The target is a transcriptional repressor from an Actinomycetes bacterium, or possibly one domain of it.

Target sequence: MNPTEVITQRLRAQGLRLTPQKRVVIGLLQNNTAHPTVDSLYENARQEVPSISRRTVYQTVNDLESMGEVTLLDLGTGSVRVDPNVEHPHHHMICSECGVVRDAVIDVSALTPSARDRRDFDVTDVEVNFRGVCRNCQDNGKTA

Starting binder: QRSEAEQQRNNQFLLQGMIDRAEQALKKQKGREARRLKRELKRLARAVKRGQLPFRQLRSFKKRARRFLNQ

The two are predicted to dock like this:
Amino acid sequence: MNPTEVITQRLRAQGLRLTPQKRVVIGLLQNNTAHPTVDSLYENARQEVPSISRRTVYQTVNDLESMGEVTLLDLGTGSVRVDPNVEHPHHHMICSECGVVRDAVIDVSALTPSARDRRDFDVTDVEVNFRGVCRNCQDNGKTA
Amino acid sequence: QRSEAEQQRNNQFLLQGMIDRAEQALKKQKGREARRLKRELKRLARAVKRGQLPFRQLRSFKKRARRFLNQ
Repeated sequence: MNPTEVITQRLRAQGLRLTPQKRVVIGLLQNNTAHPTVDSLYENARQEVPSISRRTVYQTVNDLESMGEVTLLDLGTGSVRVDPNVEHPHHHMICSECGVVRDAVIDVSALTPSARDRRDFDVTDVEVNFRGVCRNCQDNGKTA
Repeated sequence: QRSEAEQQRNNQFLLQGMIDRAEQALKKQKGREARRLKRELKRLARAVKRGQLPFRQLRSFKKRARRFLNQ
């Protein structure tokens, strides 16, 4: 995700206004490695701007996605996740207990289908999702 | 945690935003491939209206549409 000043310039170039409320949402996504749900972004944004609407948060996320500043991820956890780490290819680890999502950097070059299986098929993307239990849930699962 | 119904509505809002922007990006495009992309996007929009959540298909669609638009 680009720095907020660059995003501001891009929004203005598209004729869009960067409101103070949208700036708060963008700031919450800067350097965010937690892959937040849009609802958790809303709850955090309300602590800084109590009057912010859910619609404003969702609209901001849609604007950022349309600009390529974030990716929306359906990781099978029920709620869509927001991934601001768009600069580098990466994959995900998903906790089946708490739904936490972490980046995984792996070499996927060997995950190409055989030339026979690719016949008449233009492969354009590979996505890898690892599912398991995070260390925090392993440590606390006995008390839950 | 959000109820399943709230999660569904929120997911549909995000998908509808992606669909609306793709429709706008393709609005002025002409030719066989543009017509094919518009038909596929219309199918995705109907799936969302019926309560389906085709995020993976829409993300794949968006990559193909971007490639077309950059020609």

All structures and binding effects described here were computed from modelled complexes, not measured.

## Mutant 1: R2H and R67D

With R2H in the binder's N-terminal loop and R67D in its third helix, the first mutant was neither a better nor a poorer predicted binder than its parent, the starting design. Neither protein could be placed on the target with confidence, so the loss of positive charge could not be tied to any contact.

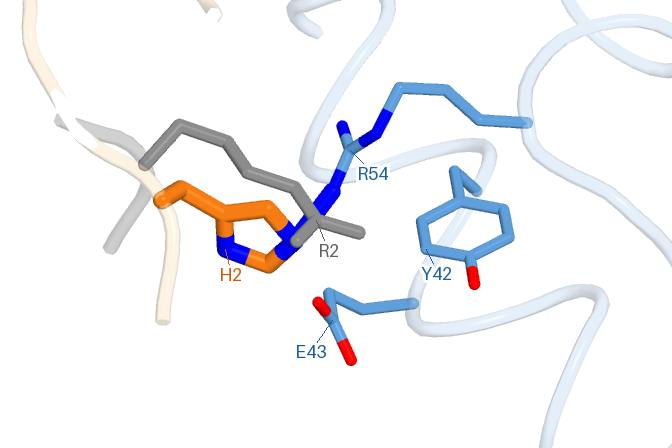
R2H near target Y42, E43 and R54, with the old binder laid onto the new pose, the old side chain gray, the new one orange and target residues blue. The close-ups each come from a single predicted structure, whose polar contacts are dashed; only those that persist from model to model count as bonds in the text.

## Mutant 2: F13M and A22M

F13M and A22M, both in the binder's first helix, left predicted binding about where it was. Flexible methionines replaced an aromatic ring and a small methyl group, but the binder still had no reliable position on the target.

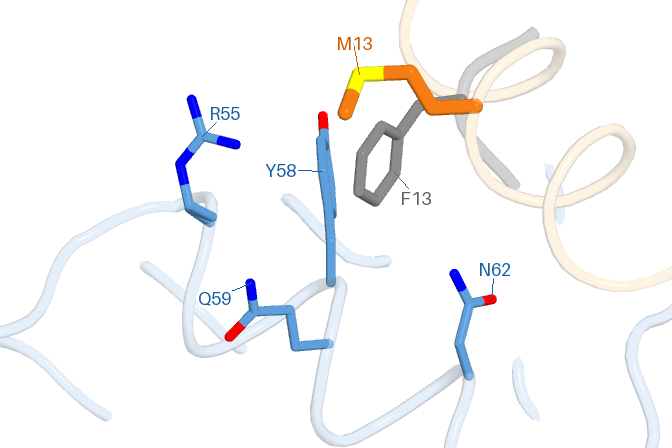
F13M with target R55, Y58, Q59 and N62.

## Mutant 3: R2Q and N10Q

The mutant carrying R2Q and N10Q was a comparable predicted binder to the parent. One mutation removed a charge from the loop and the other lengthened an amide side chain in the first helix. The binding mode remained unresolved.

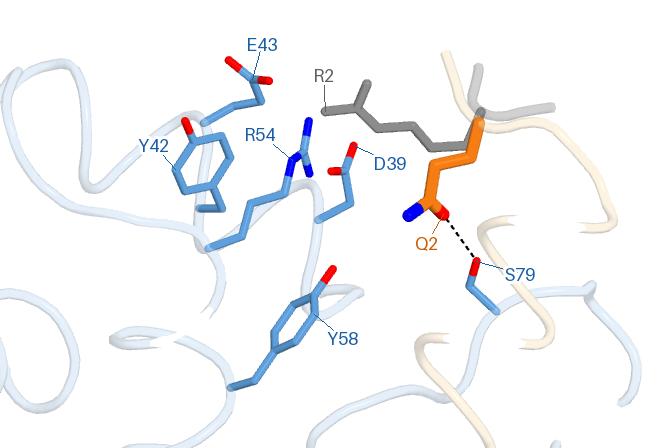
R2Q with target D39, Y42, E43, R54, Y58 and S79.

## Mutant 4: Q7T and M18H

Q7T and M18H in the first helix gave a poorer predicted binder. Threonine suits a helix less well than glutamine, and histidine is more polar and rigid than methionine. Either might have mattered, but there were no dependable contacts to consult.

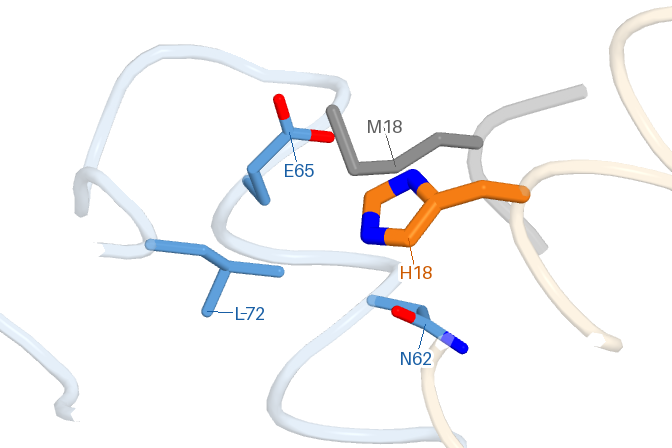
M18H with target N62, E65 and L72.

## Mutant 5: R2Y and F55D

Combining R2Y with F55D made little difference to predicted binding. The loop gained an aromatic ring, while the third helix exchanged one for a carboxylate. With both placements uncertain, this said little about the value of F55 in a docked binder.

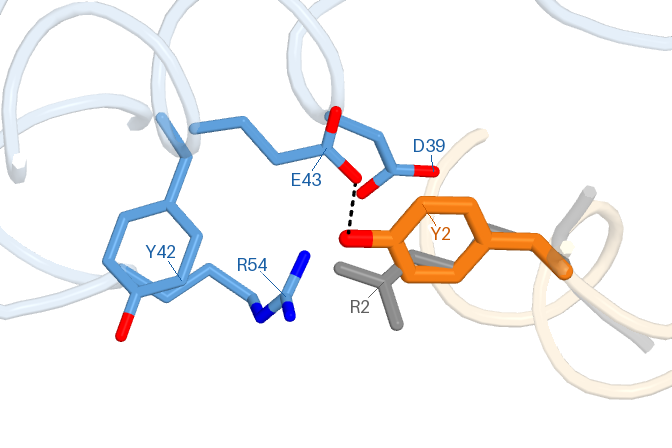
R2Y with target D39, Y42, E43 and R54.

## Mutant 6: N10V and M18R

A poorer predicted binder resulted from N10V and M18R. Within the first helix, a polar position became hydrophobic and a hydrophobic one became charged. No trustworthy complex was available to separate the effects, although replacing M18 had again coincided with a decline.

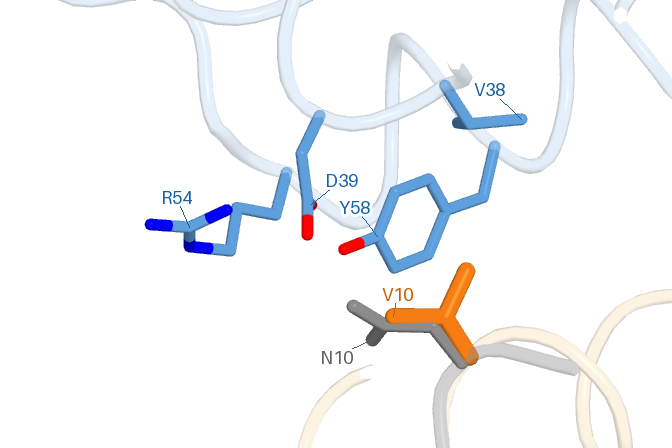
N10V with target V38, D39, R54 and Y58.

## Mutant 7: K62Y and K63R

K62Y and K63R, neighbours in the third helix, produced a poorer predicted binder. The first replaced a positive charge with an aromatic ring and was chemically the larger change, since the second kept its charge. The models were too uncertain to explain the loss.

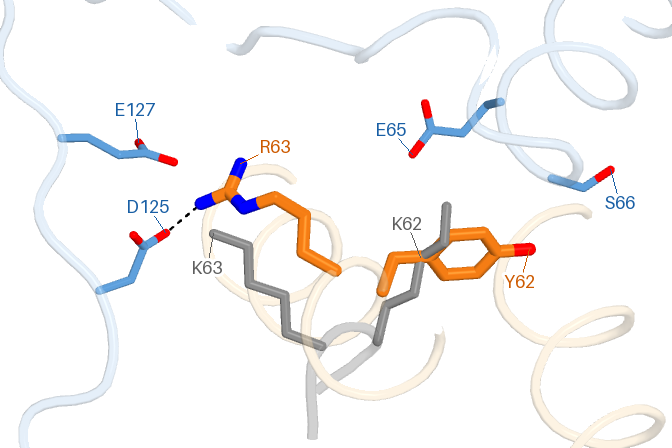
K62Y and K63R with target E65, S66, D125 and E127.

## Mutant 8: R2Q and L14N

Pairing R2Q with L14N yielded a poorer predicted binder, again without a settled position on the target. R2Q had made no evident difference in mutant 3, so suspicion fell on the small polar asparagine replacing leucine in the first helix, though it was not tested alone.

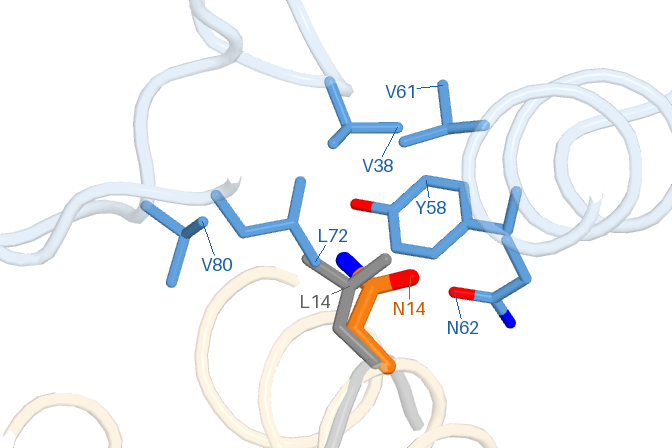
L14N with target V38, Y58, V61, N62, L72 and V80.

## Mutant 9: N10I and N11L

With N10I and N11L, the design became a poorer predicted binder. Adjacent asparagines in the first helix lost their hydrogen-bonding side chains, and the added hydrophobic surface did not secure a binding mode. Contacts offered no explanation.

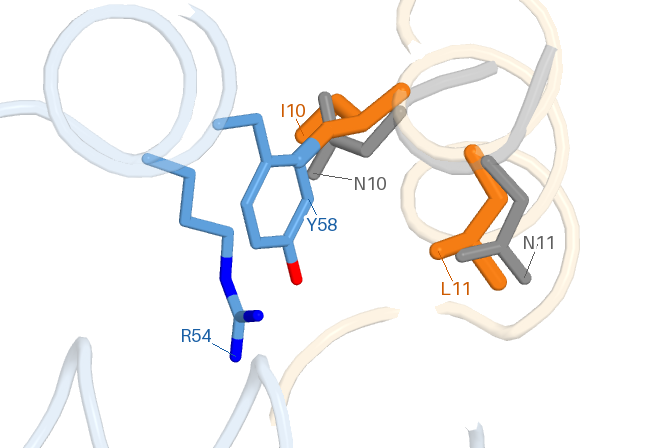
N10I and N11L with target R54 and Y58, the old binder laid onto the new pose.

## Mutant 10: G17Y and K63R

G17Y in the first helix and K63R in the third gave an essentially equivalent predicted binder. A large ring in place of glycine did not resolve the docking. The apparent tolerance of K63R here suggested that K62Y had been the more troublesome part of mutant 7.

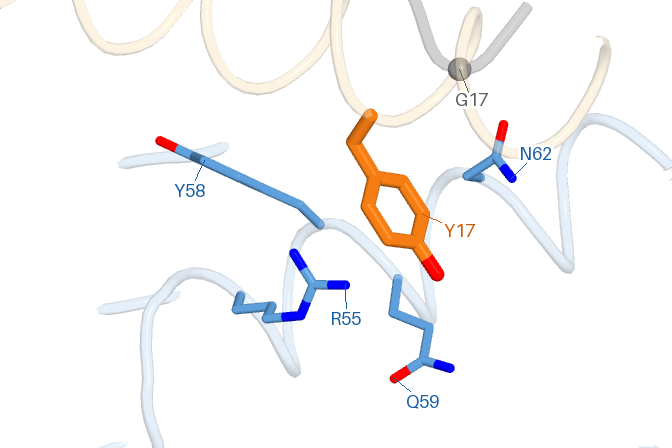
G17Y with target R55, Y58, Q59 and N62.

## Mutant 11: R2Y and L14M

Predicted binding hardly moved with R2Y and L14M, and the placement stayed uncertain. Unlike the asparagine of mutant 8, methionine preserved the hydrophobic character and approximate size of L14, which may be why it was tolerated.

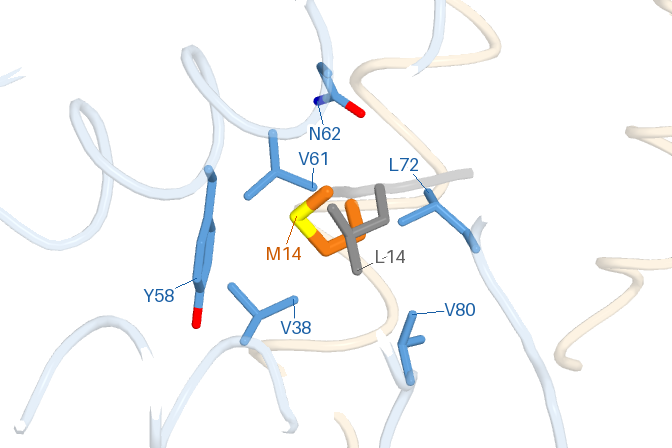
L14M with target V38, Y58, V61, N62, L72 and V80.

## Mutant 12: Q7D and M18K

Q7D and M18K made a poorer predicted binder, leaving the starting design as the parent. Histidine, arginine and lysine at position 18 had now all accompanied losses, hinting at a need for a nonpolar side chain. Each came with another mutation, however, and none gave a credible complex.

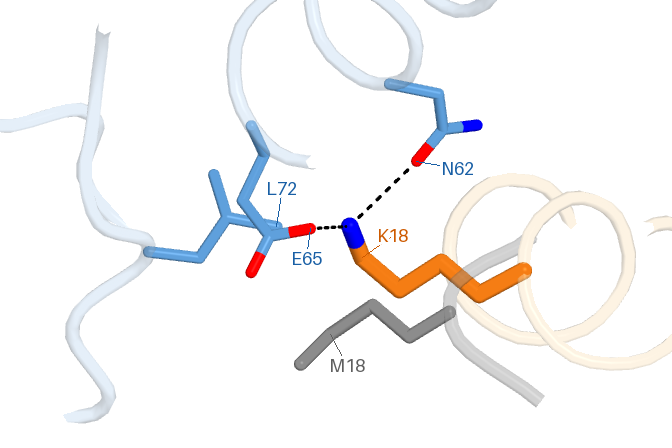
M18K with target N62, E65 and L72.

## Mutant 13: E6Q and R59K

The mutant with E6Q and R59K was a far better predicted binder and became the new parent. Where the starting design had no dependable contacts, this one docked convincingly. Binder Q6, in the first helix, rested against R54 on a target helix, and binder K59, in the third, formed a salt bridge with E127 in a target loop.

Lysine suited that acidic partner, but arginine could offer the same charge, and the original E6 might have been expected to suit R54. These contacts therefore did not explain the size of the gain, and neither mutation could be credited alone.

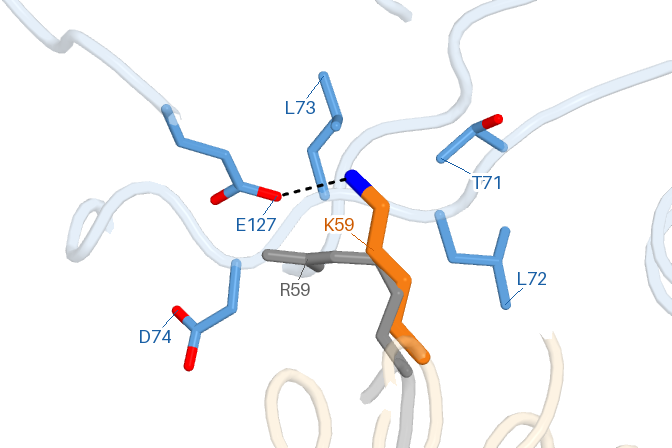
R59K with target T71, L72, L73, D74 and E127.

## Mutant 14: L14Y and R67K

Introducing L14Y and R67K gave a far poorer predicted binder. In the parent, L14 nestled among target V38, Y58, V61 and V80, and its backbone hydrogen-bonded to target N62. R67 made no persistent contact with the target. The mutant no longer docked reliably.

The likelier cause was tyrosine, whose rigid ring and hydroxyl may not have fitted the hydrophobic site. A preference for a medium-sized nonpolar side chain would also account for the earlier results with asparagine and methionine.

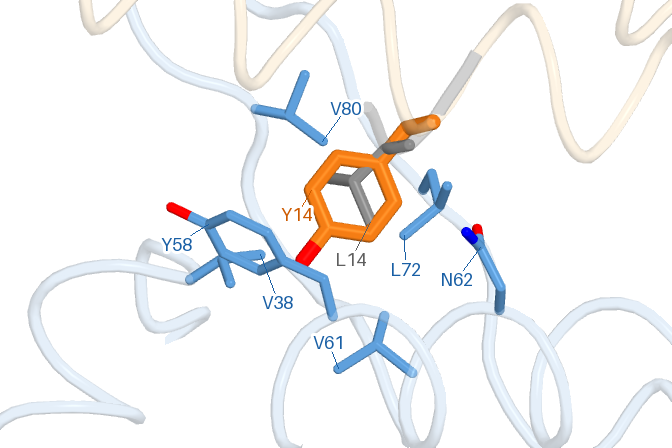
L14Y with target V38, Y58, V61, N62, L72 and V80.

## Mutant 15: Q7A and R21E

Q7A together with R21E was a poorer predicted binder than the parent. Position 7 only grazed target G78 and S79, whether glutamine or alanine. Binder R21, further along the first helix, had lain against target N62 and S66 and formed a salt bridge with D63, whereas E21 kept only the S66 contact.

Reversing the charge beside an aspartate was the more plausible cause. The disturbance also spread, as binder L14 lost contact with target Y58 and binder K62 lost its packing against target E65.

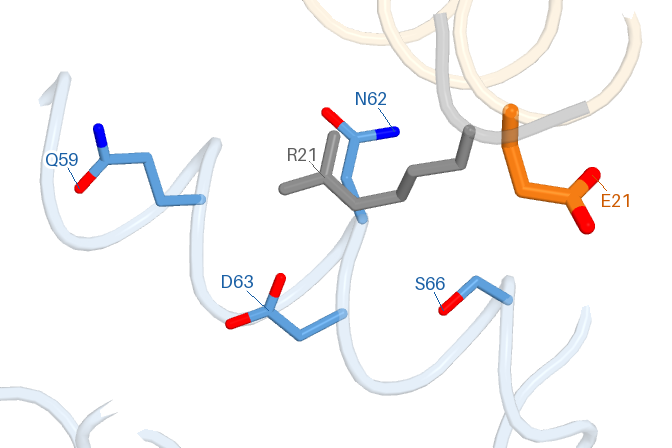
R21E with target Q59, N62, D63 and S66.

## Mutant 16: Q1I and R2E

Q1I and R2E, at the binder's N terminus, resulted in a poorer predicted binder. Position 1 had no lasting target contact before or after. R2 had rested against target D39, and E2 stayed there, bringing negative charges together.

That repulsion may have outweighed a new hydrogen bond from E2 to target S79 and a new salt bridge from binder R56 to target E127. Binder R21 also slipped away from target S66. The uncharged replacements tried earlier at position 2 would have avoided such repulsion, though they were made before the binder docked.

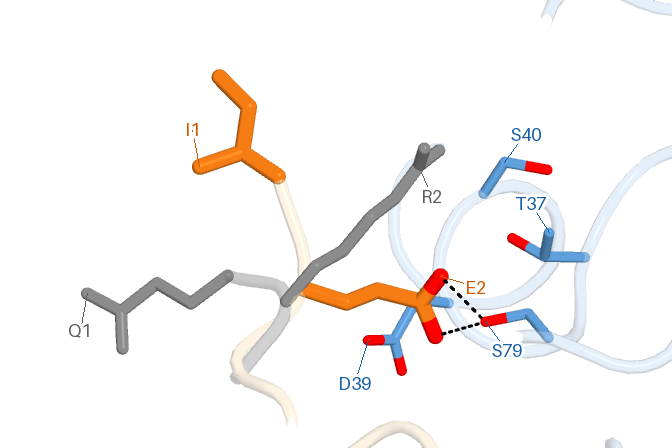
R2E and Q1I with target T37, D39, S40 and S79.

## Mutant 17: N10D and K62R

N10D and K62R produced a better predicted binder, which replaced mutant 13 as the parent. Binder N10 had contacted target V38 and Y58, hydrogen-bonding to D39 and Y58. D10 gave up the D39 bond, kept the rest and added a salt bridge with target R54. Valine and isoleucine, tried earlier, could have offered neither polar interaction.

In the third helix, R62 retained the lysine's packing and salt bridge with target E65, and added a hydrogen bond to the backbone of S66, helped perhaps by arginine's longer reach. Elsewhere, binder F55 met target L73, and binder R2 gained a salt bridge with E43 while approaching the like-charged R54. Either mutation, or both, could have supplied the improvement.

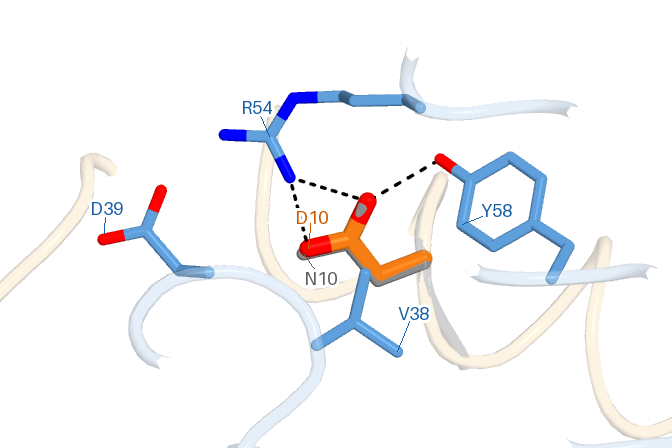
N10D with target V38, D39, R54 and Y58.

## Mutant 18: F13M and K59R

With F13M and K59R, the mutant was about as good a predicted binder as the parent, which was retained. Methionine took over the phenylalanine's contact with target Y58, and arginine preserved the salt bridge with target E127. Position 13 apparently needed no aromatic ring, and position 59 accepted either basic residue.

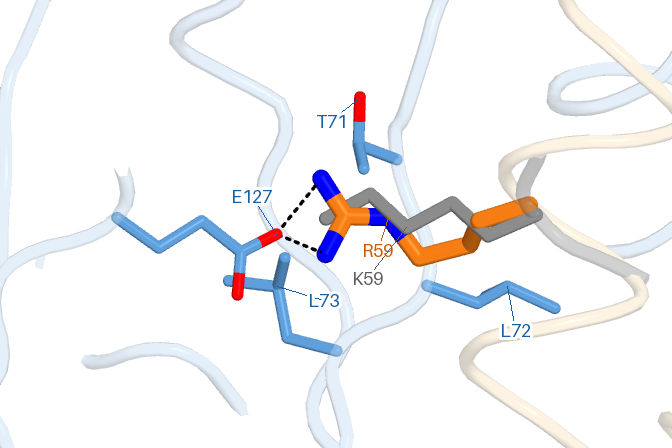
K59R with target T71, L72, L73 and E127.

## Mutant 19: K59R and R67K

K59R with R67K was neither a better nor a poorer predicted binder, and the parent stayed. R59 kept the E127 salt bridge and also lay against T71 and L73 on a target strand. In a possible trade-off, binder F55 lost contact with L73 and binder R2 lost its salt bridge with E43. Position 67 remained without a stable target contact.

The tolerance of R67K strengthened the case against L14Y in mutant 14. The repeated tolerance of R59 suggested that E6Q had mattered in mutant 13, although the surrounding sequence had since changed.

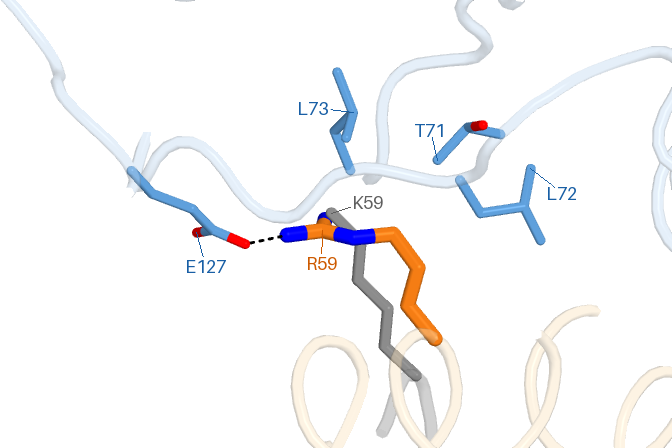
K59R with target T71, L72, L73 and E127.

## What the target wants

The best design was mutant 17, carrying E6Q, N10D, R59K and K62R. It was a far better predicted binder than the starting design and had a confidently modelled interface.

Final binder: QRSEAQQQRDNQFLLQGMIDRAEQALKKQKGREARRLKRELKRLARAVKRGQLPFRQLKSFRKRARRFLNQ

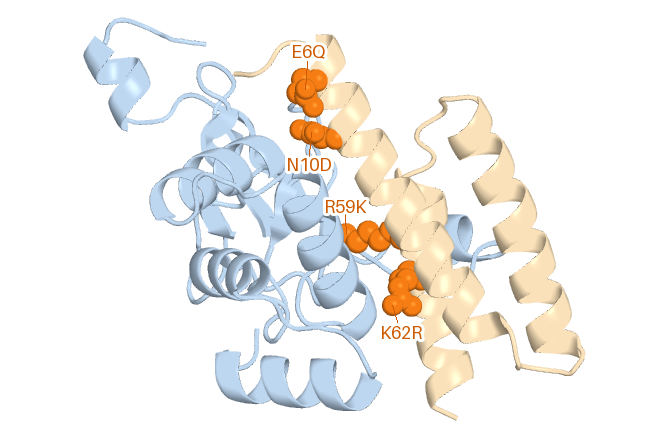
The whole final complex, with the target pale blue, the binder pale orange and side chains that differ from the start as orange spheres.

The predictions favored a hydrophobic core contributed mainly by the binder's first helix. Position 14 suited leucine, set among target V38, Y58, V61 and V80. Phenylalanine or methionine at 13 covered target Y58, while M18 lay against target E65 and L72. From the third helix, F55 covered target L72, L73 and D74.

Around that core, the models favored polar groups matched to their neighbours. Binder Q6 and D10 faced target R54, with D10 also hydrogen-bonding to Y58, and binder N11 bonded to the backbone of target G78 and V80. Basic side chains met the target's acidic ones: binder R2 paired with D39 and E43, R21 with D63, R56 and K59 with E127, R62 with E65, and K63 with D125. Binder R62 and R66 also reached the target backbone at S66 and E65, respectively. Positions 1 and 67 contributed no steady contact.

The predictions argued against tyrosine at binder position 14 and acidic residues at 2 or 21. More tentatively, because those models lacked a reliable binding mode, they disfavored asparagine at 14, polar or charged residues at 18, branched hydrophobic residues at 10 and tyrosine at 62. All these preferences were inferred from paired mutations.